Q: What surface does this minibinder cover on its target, the phosphatase YniC from Eubacteriales?

Target: MKVDFKGAIFDLDGTILDSMGLWGEIDEAFLARRGIPMPADYKQALQPMSYAQAADYTIARFGLKEEPAAIMAEWDEMAWEAYAHTLALKPFAGEYIRRLKGLGVPVALATASARSLYEPALRRHGLYDCFDALTDLSQVQGDKRGPGLFWLAAEKLGVEIADCMVFEDSLHAAQGAKASGARLTVVQDAYAKPDEAALRGIADRYVAGFGELLEEGVEI

Starting binder: MDEAKKYILFLLRKAFNDDDDEAFKEIFSIFRKDPSVYSYFMDFADNYDDDDDDDDDDDELAELLEEFFFMMRYFHLRPRQFLLSQ

A model of the two together, with the target as the first chain:
């Protein structure tokens, strides 16, 4: 097994949780509840918008008779329902994390997701107790483009950042992980496909999934 | 501190400290049924100044709301571009 690091730092969304399609599904389901087929340009139109701007835009675009706060509350509940009750793990993500724990490697979460989302998700999959540290963006200044979240995760594990492996799927967070001085394993996610060449260029490892990492751990 | 603050704080304690799925559901039900309550607590979390607080429950409420709303607060204040793949 090629476990040559002393601490593991995992992203949640798109890395251990199959969640990168969630907001497209929420948008489609939200409109379907109102009898509205989702237009082809709707997702792209929302991308530069804040949550409140997205609510105002949706009301105006479809002539809805609802307040923006009601729409945001509905979106919040739909996201919570998915994390708490429906989102799947990436294949073999749980097995790999448990294998690292069995080897005595401390494990941290480093996520942009809210505690109200990631705690229910981890508990539902039986992974909450596997994590020695849970870190999110409310605990640092900045975002995952910078190194701060990864430094905090390593500090909580009591492991030097240079001895940590970060597991990530997205380019901006991968850049932050490299800036931190950690080593980087990129786990492929379909929604990061446009960035694949850049991700391969900065990763110490690029894998199709955790099954590939587990196969290394089974010595022949 | 008004009765709505006390009740939301009670539910947040159950949701986070007791891992109470029904407490989460009740909070979302309240927010969906009364959007003015949703807006009030979003604004409370965004504007809370602990320098003026003489009530420890308000400090705790603000912290728990920040952990409850973080992703939605992030979307509310910033474009989605940081959280996105397409």
């Amino acid at each position: 097994m090629k476990v040559d690091f002393k601490g593991a730092i995992f992203d949640l969304d798109g890395t251990i949780l199959d969640s990168m399609g969630l907001w497209g599904e929420i948008d489609e389901a939200f409109l379907a509840r109102r009898g509205i087929p989702m237009p082809a340009d709707y997702k792209q139109a929302l991308q530069p918008m804040s949550y409140a701007q997205a609510a105002d835009y949706t009301i105006a675009r479809f002539g809805l008779k609802e307040e923006p706060a009601a729409i945001m509350a509905e979106w919040d509940e739909m996201a919570w329902e998915a994390y708490a009750h429906t989102l799947a793990l990436k294949p073999f993500a749980g097995e790999y994390i448990r294998r690292l724990k069995g080897l005595g490697v401390p494990v941290a979460l480093a996520t942009a997701s809210a505690r109200s989302l990631y705690e229910p998700a981890l508990r539902r999959h039986g992974l909450y107790d596997c994590f020695d540290a849970l870190t999110d963006l409310s605990q640092v200044q900045g975002d995952k483009r910078g190194p701060g979240l990864f430094w905090l995760a390593a500090e909580k594990l009591g492991v030097e950042i240079a001895d940590c492996m970060v597991f990530e799927d997205s380019l901006h967070a991968a850049q932050g992980a490299k800036a931190s001085g950690a080593r980087l394993t990129v786990v492929q996610d379909a929604y990061a496909k446009p960035d694949e060449a850049a991700l391969r260029g900065i990763a110490d490892r690029y894998v199709a999934g955790f099954g590939e990492l587990l196969e290394e751990g089974v010595e022949i | 501190m008004d009765e709505a603050k006390k009740y939301i704080l009670f539910l947040l304690r159950k949701a986070f400290n007791d891992d109470d799925d029904e407490a989460f559901k009740e909070i979302f039900s309240i927010f969906r049924k009364d959007p003015s309550v949703y807006s009030y607590f979003m604004d409370f979390a965004d504007n809370y100044d602990d320098d003026d607080d003489d009530d420890d429950d308000d400090d705790e409420l603000a912290e728990l709301l920040e952990e409850f709303f973080f992703m939605m607060r992030y979307f509310h204040l910033r474009p989605r571009q940081f959280l996105l793949s397409q």

A: It spans a helical face that includes the target's D76, W80, R115 and S116, and reaches loops around Y51 and R145. All structures here are computed, so every effect on binding is a prediction.

Q: Each round changes the template, the best design so far. What does the swap F75L do, in a binder loop?

A: It brings a large predicted loss. The ring leaves the target's Y51, leucine settles by A79 and L117, and the binder moves, breaking its D19 salt bridge to the target's R123. Aromatic contact may help hold this loop in place.

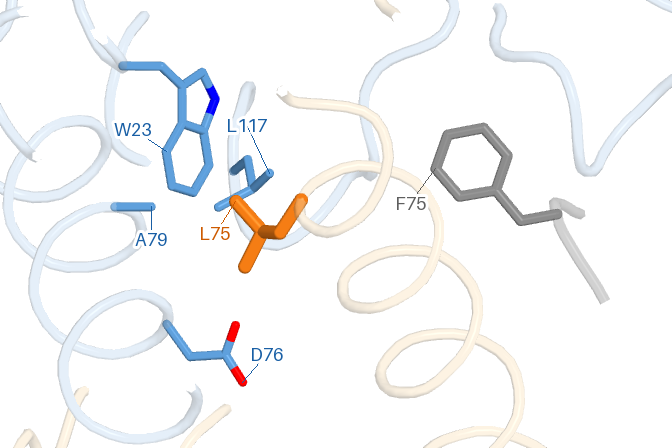
F75L near the target's A79 and L117, with the old side chain overlaid in gray, the new one orange and target residues blue. The close-ups each come from a single predicted structure, whose polar contacts are dashed; the text counts only contacts that most of the models share.

Q: And Y38R, in the binder's third helix?

A: It ranks far worse. Tyrosine lies against the target's A69, M72, A73 and D76, hydrogen-bonding to the last. Arginine makes only a salt bridge to D76, apparently a poor trade for that broad fit.

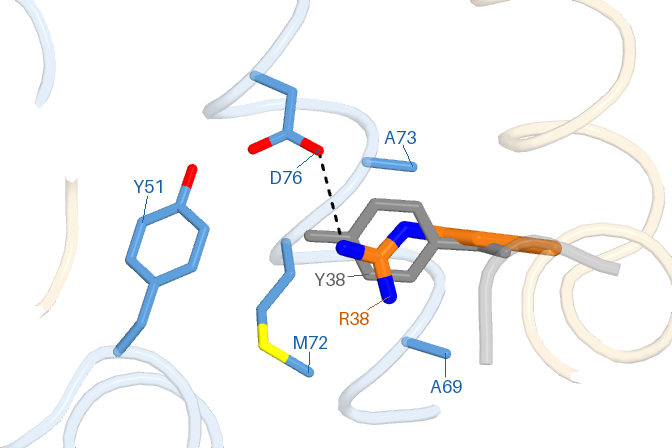
Y38R with the target's A69, M72, A73 and D76.

Q: What about D19L, in the loop after the first helix?

A: Predicted binding is reduced. Leucine touches the target's E119 and R123 but cannot keep aspartate's salt bridge to R123, so the charge probably matters.

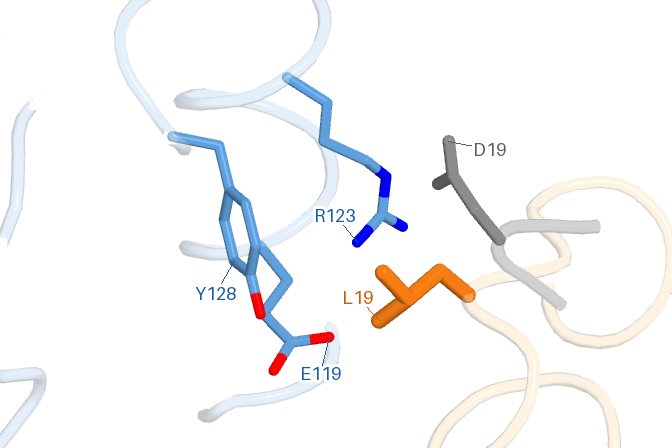
D19L beside the target's E119 and R123.

Q: How does M72F fare, in the binder's later loop?

A: This is expected to be a much weaker binder. Methionine contacts the target's Y51 and D76, whereas phenylalanine keeps only D76 and the binder is displaced. A rigid ring may not fit where a flexible chain does.

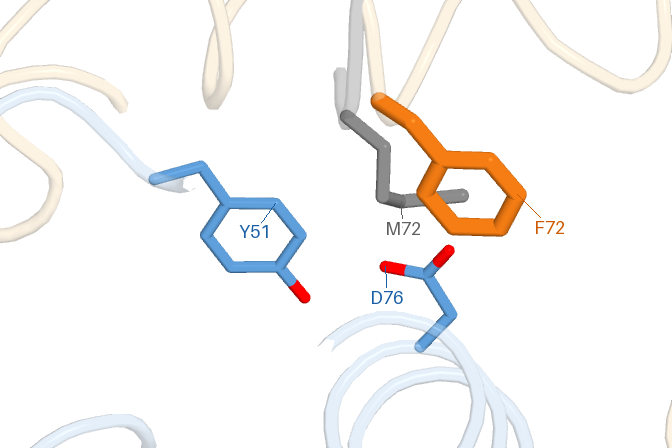
M72F with the target's Y51 and D76.

Q: And F16Q, in the first helix?

A: It ranks worse. Phenylalanine rests against the target's R115 and S116, while glutamine retains just a hydrogen bond from its backbone to R115. Losing the nonpolar surface is the likely cost.

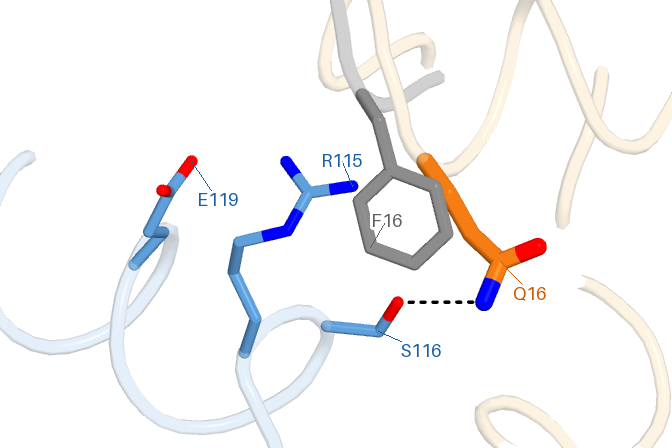
F16Q near the target's R115 and S116.

Q: What does L84G do, in the last helix?

A: Predicted binding is essentially unchanged. Leucine has no consistent partner in this template and glycine merely grazes the target's Y191, so there seems little to lose. The swap is not kept.

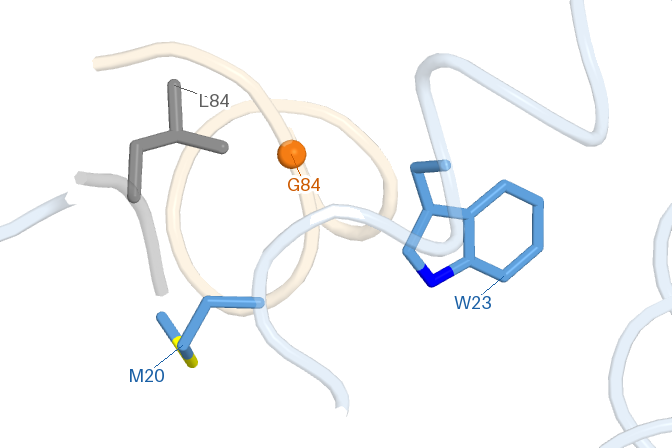
L84G near the target's M20 and W23, with the old binder overlaid.

Q: What about E67I, in the binder's fourth helix?

A: The predicted loss is large. Glutamate forms a salt bridge with the target's R115, and its backbone hydrogen-bonds to the backbone at R115 and S116. Isoleucine still touches R115, but these polar links disappear.

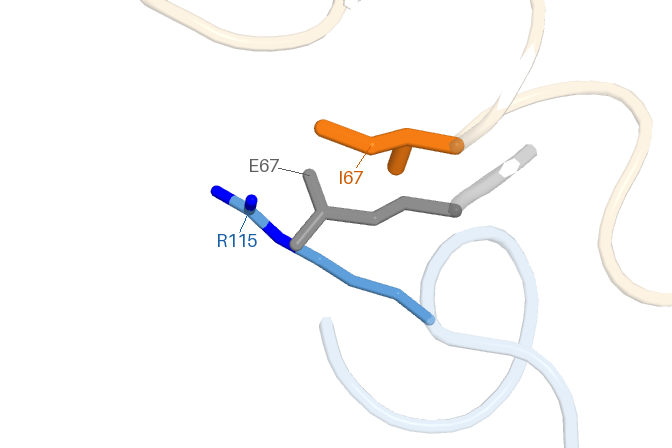
E67I beside the target's R115.

Q: And F70Q, in the loop just beyond?

A: Expect a weaker binder. The ring covers the target's A114, L137 and S138, while glutamine only skims A114 and S138 as the binder repositions. This patch seems to favor nonpolar bulk.

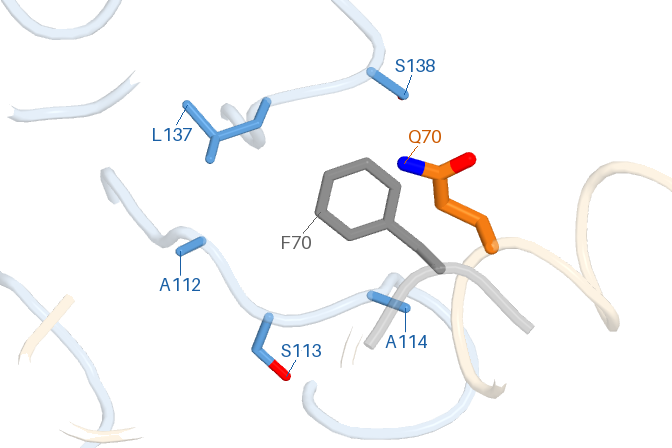
F70Q with the target's A114, L137 and S138.

Q: How does F68Y fare, in the fourth helix?

A: It is predicted to be very damaging. Phenylalanine sits against the target's S116 and hydrogen-bonds to it through the backbone. Tyrosine loses that bond and just brushes S116 and D76, suggesting that the added hydroxyl is hard to accommodate.

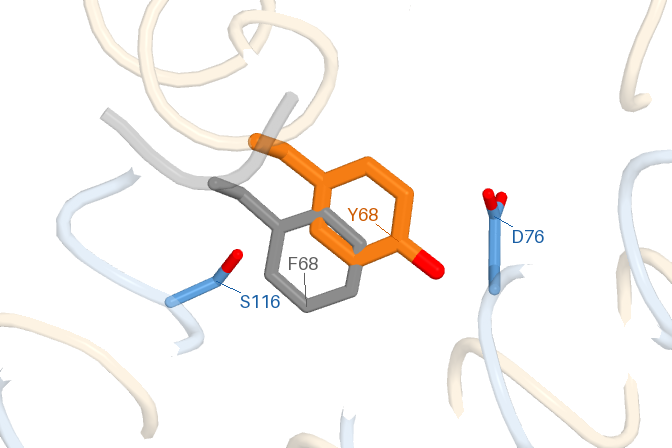
F68Y near the target's D76 and S116.

Q: What does P35L do, in the third helix?

A: It ranks much worse. Proline contacts the target's A69 and A70, and leucine keeps only A69. The binder's nearby Y38 also leaves the target's A69 and M72, so compact proline may help seat this helix.

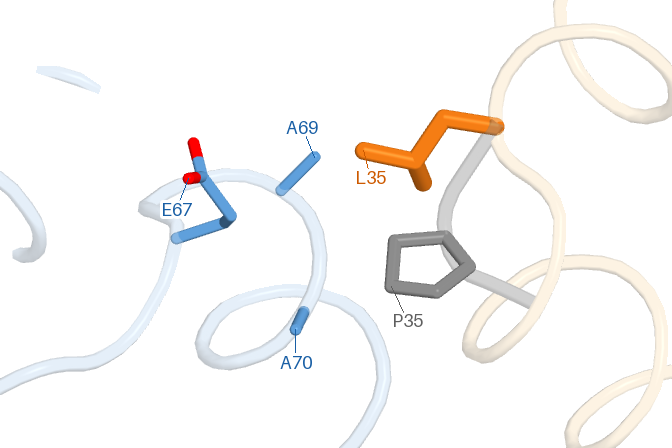
P35L with the target's A69 and A70.

Q: And S85A, in the last helix?

A: It is predicted to be tolerated, with no clear change. Serine's contact with the target's Y191 fades to a light touch, apparently at little cost. The template keeps serine.

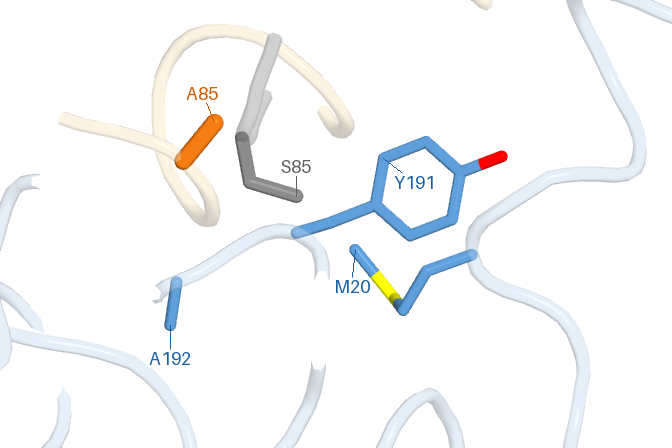
S85A near the target's Y191 and A192.

Q: What about E67V in the binder?

A: Predicted binding is sharply reduced. Like isoleucine, valine touches the target's R115 without the salt bridge or backbone bonds, so a smaller nonpolar side chain does not help.

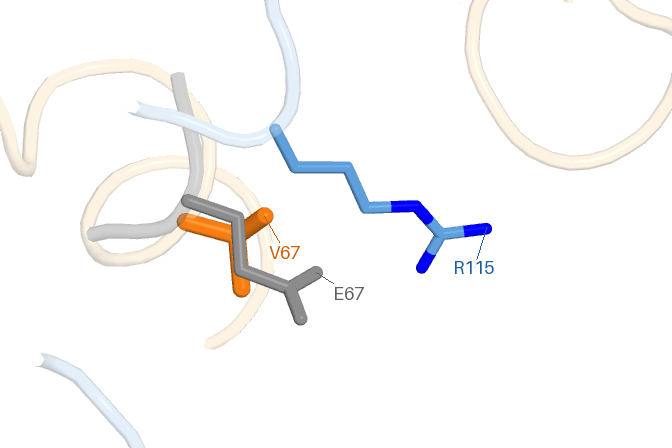
E67V beside the target's R115.

Q: And E67L, at the same position?

A: This too ranks far worse, with the same links to the target missing. Leucine suits helices better than valine or isoleucine, so the shared cause is more likely the lost carboxylate than branching near the backbone.

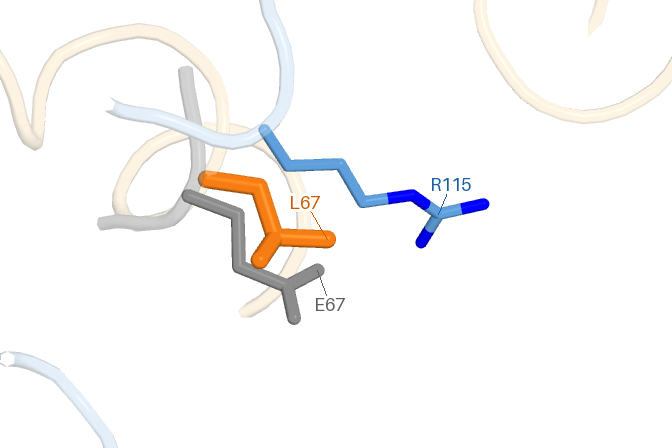
E67L beside the target's R115.

Q: How does R78Y fare, in the loop before the last helix?

A: It gives a predicted gain and becomes the template. Arginine's salt bridge to the target's D143 gives way to light contacts with M49, S50, Y51, D143 and R145. The binder's P79, Q81 and L84 newly engage the target's M49, M20 and L22, respectively, so the benefit may come from better seating of the tail.

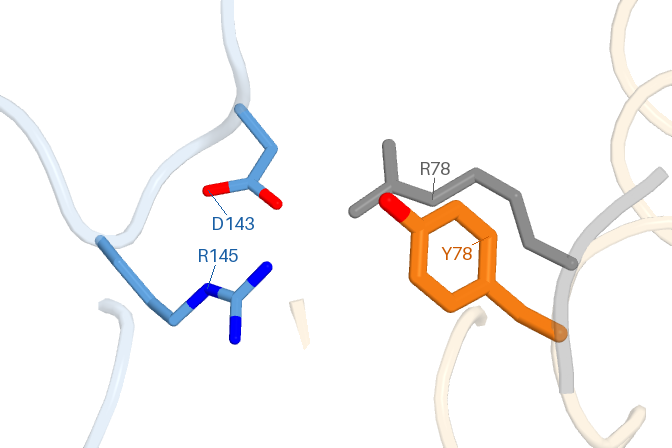
R78Y with the target's D143 and R145.

Q: What does S85A do on this template?

A: Now it ranks better and is carried forward. Serine and alanine both hydrogen-bond through the backbone to the target's S170, and the binder's M71 gains contact with the target's Y51. Alanine may steady the helix, but the local contacts do not explain the gain.

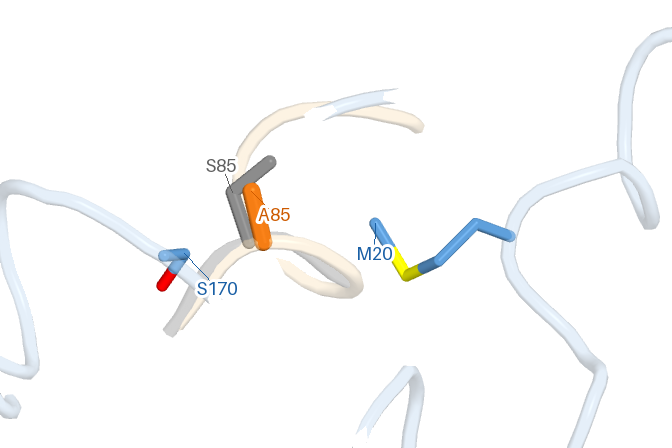
S85A near the target's M20 and S170.

Q: And L83K, in that same helix?

A: It brings a large predicted loss. Leucine only grazes the target's A112, and lysine finds no lasting partner. The cost may be indirect, since the binder's E67 loses its backbone bond to the target's S116.

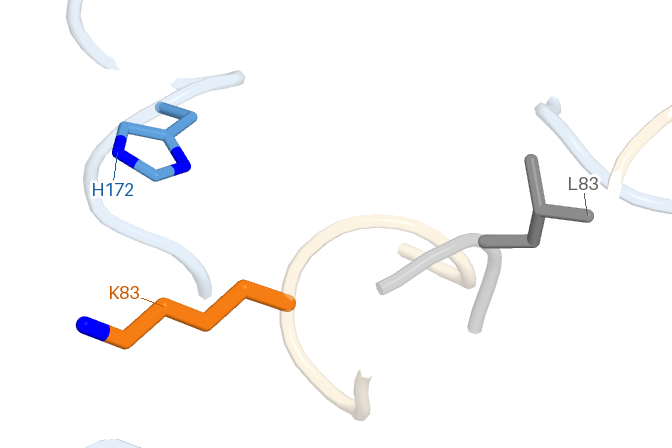
L83K near the target's H172, with the old binder overlaid.

Q: What about F75L on the current template?

A: Predicted binding is reduced. Leucine keeps the contact and backbone bond with the target's Y51, but loses phenylalanine's contact with A52 and backbone bond to S50. Again, the ring seems to fit better.

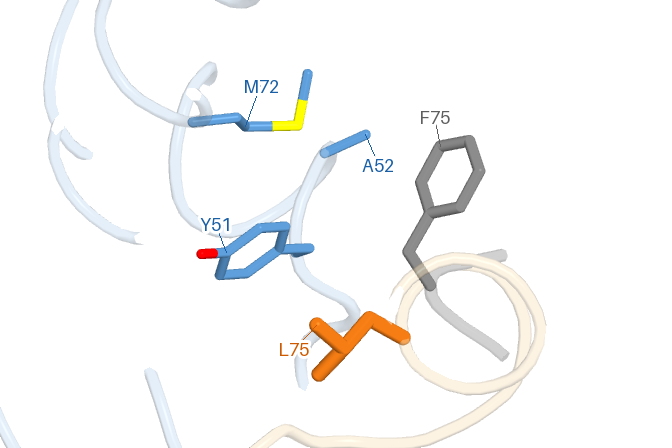
F75L with the target's Y51 and A52.

Q: How does K25R fare, in the second helix?

A: It ranks far worse. Arginine preserves lysine's contact with the target's W80, adding a salt bridge to E81 and a hydrogen bond to H85. Elsewhere, the binder's Y38 and E66 lose contact with the target's D76 and S138, respectively, though that hardly explains so large a drop.

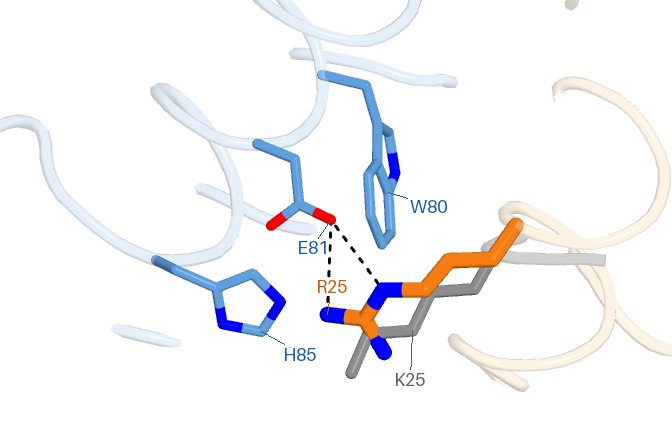
K25R with the target's W80, E81 and H85.

Q: Which design is best overall?

A: R78Y/S85A, which ranks far better than the start and has a confidently predicted interface. In its model, the binder's Y78 hydrogen-bonds to the target's D143 and R145.

Final binder: MDEAKKYILFLLRKAFNDDDDEAFKEIFSIFRKDPSVYSYFMDFADNYDDDDDDDDDDDELAELLEEFFFMMRYFHLYPRQFLLAQ

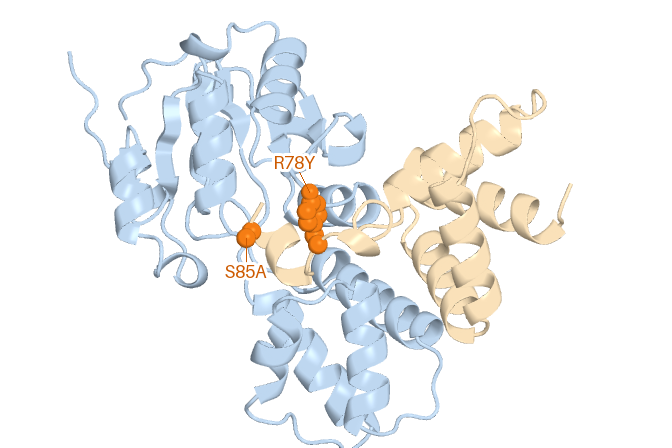
The final complex, with the target pale blue, the binder pale orange and the changed side chains as orange spheres.

Q: What does this target want from a binder?

A: The predictions favor acidic side chains at binder positions 19 and 67, facing the target's R123 and R115. They favor phenylalanine at 16 and 68 near the target's S116, at 70 on a partly nonpolar patch, and at 75 against the target's Y51. Compact P35 and aromatic Y38 suit the target helix around A69, and flexible methionine suits binder position 72. The binder's F24, F28 and R32 also engage that helix, but are untested.

In the tail, the predictions favor tyrosine at 78, alanine at 85 once that tyrosine is present, and leucine over lysine at 83. They argue against making the acidic anchors nonpolar, replacing the interface phenylalanines, or assuming that a new salt bridge helps, as arginine at 25 and 38 illustrates.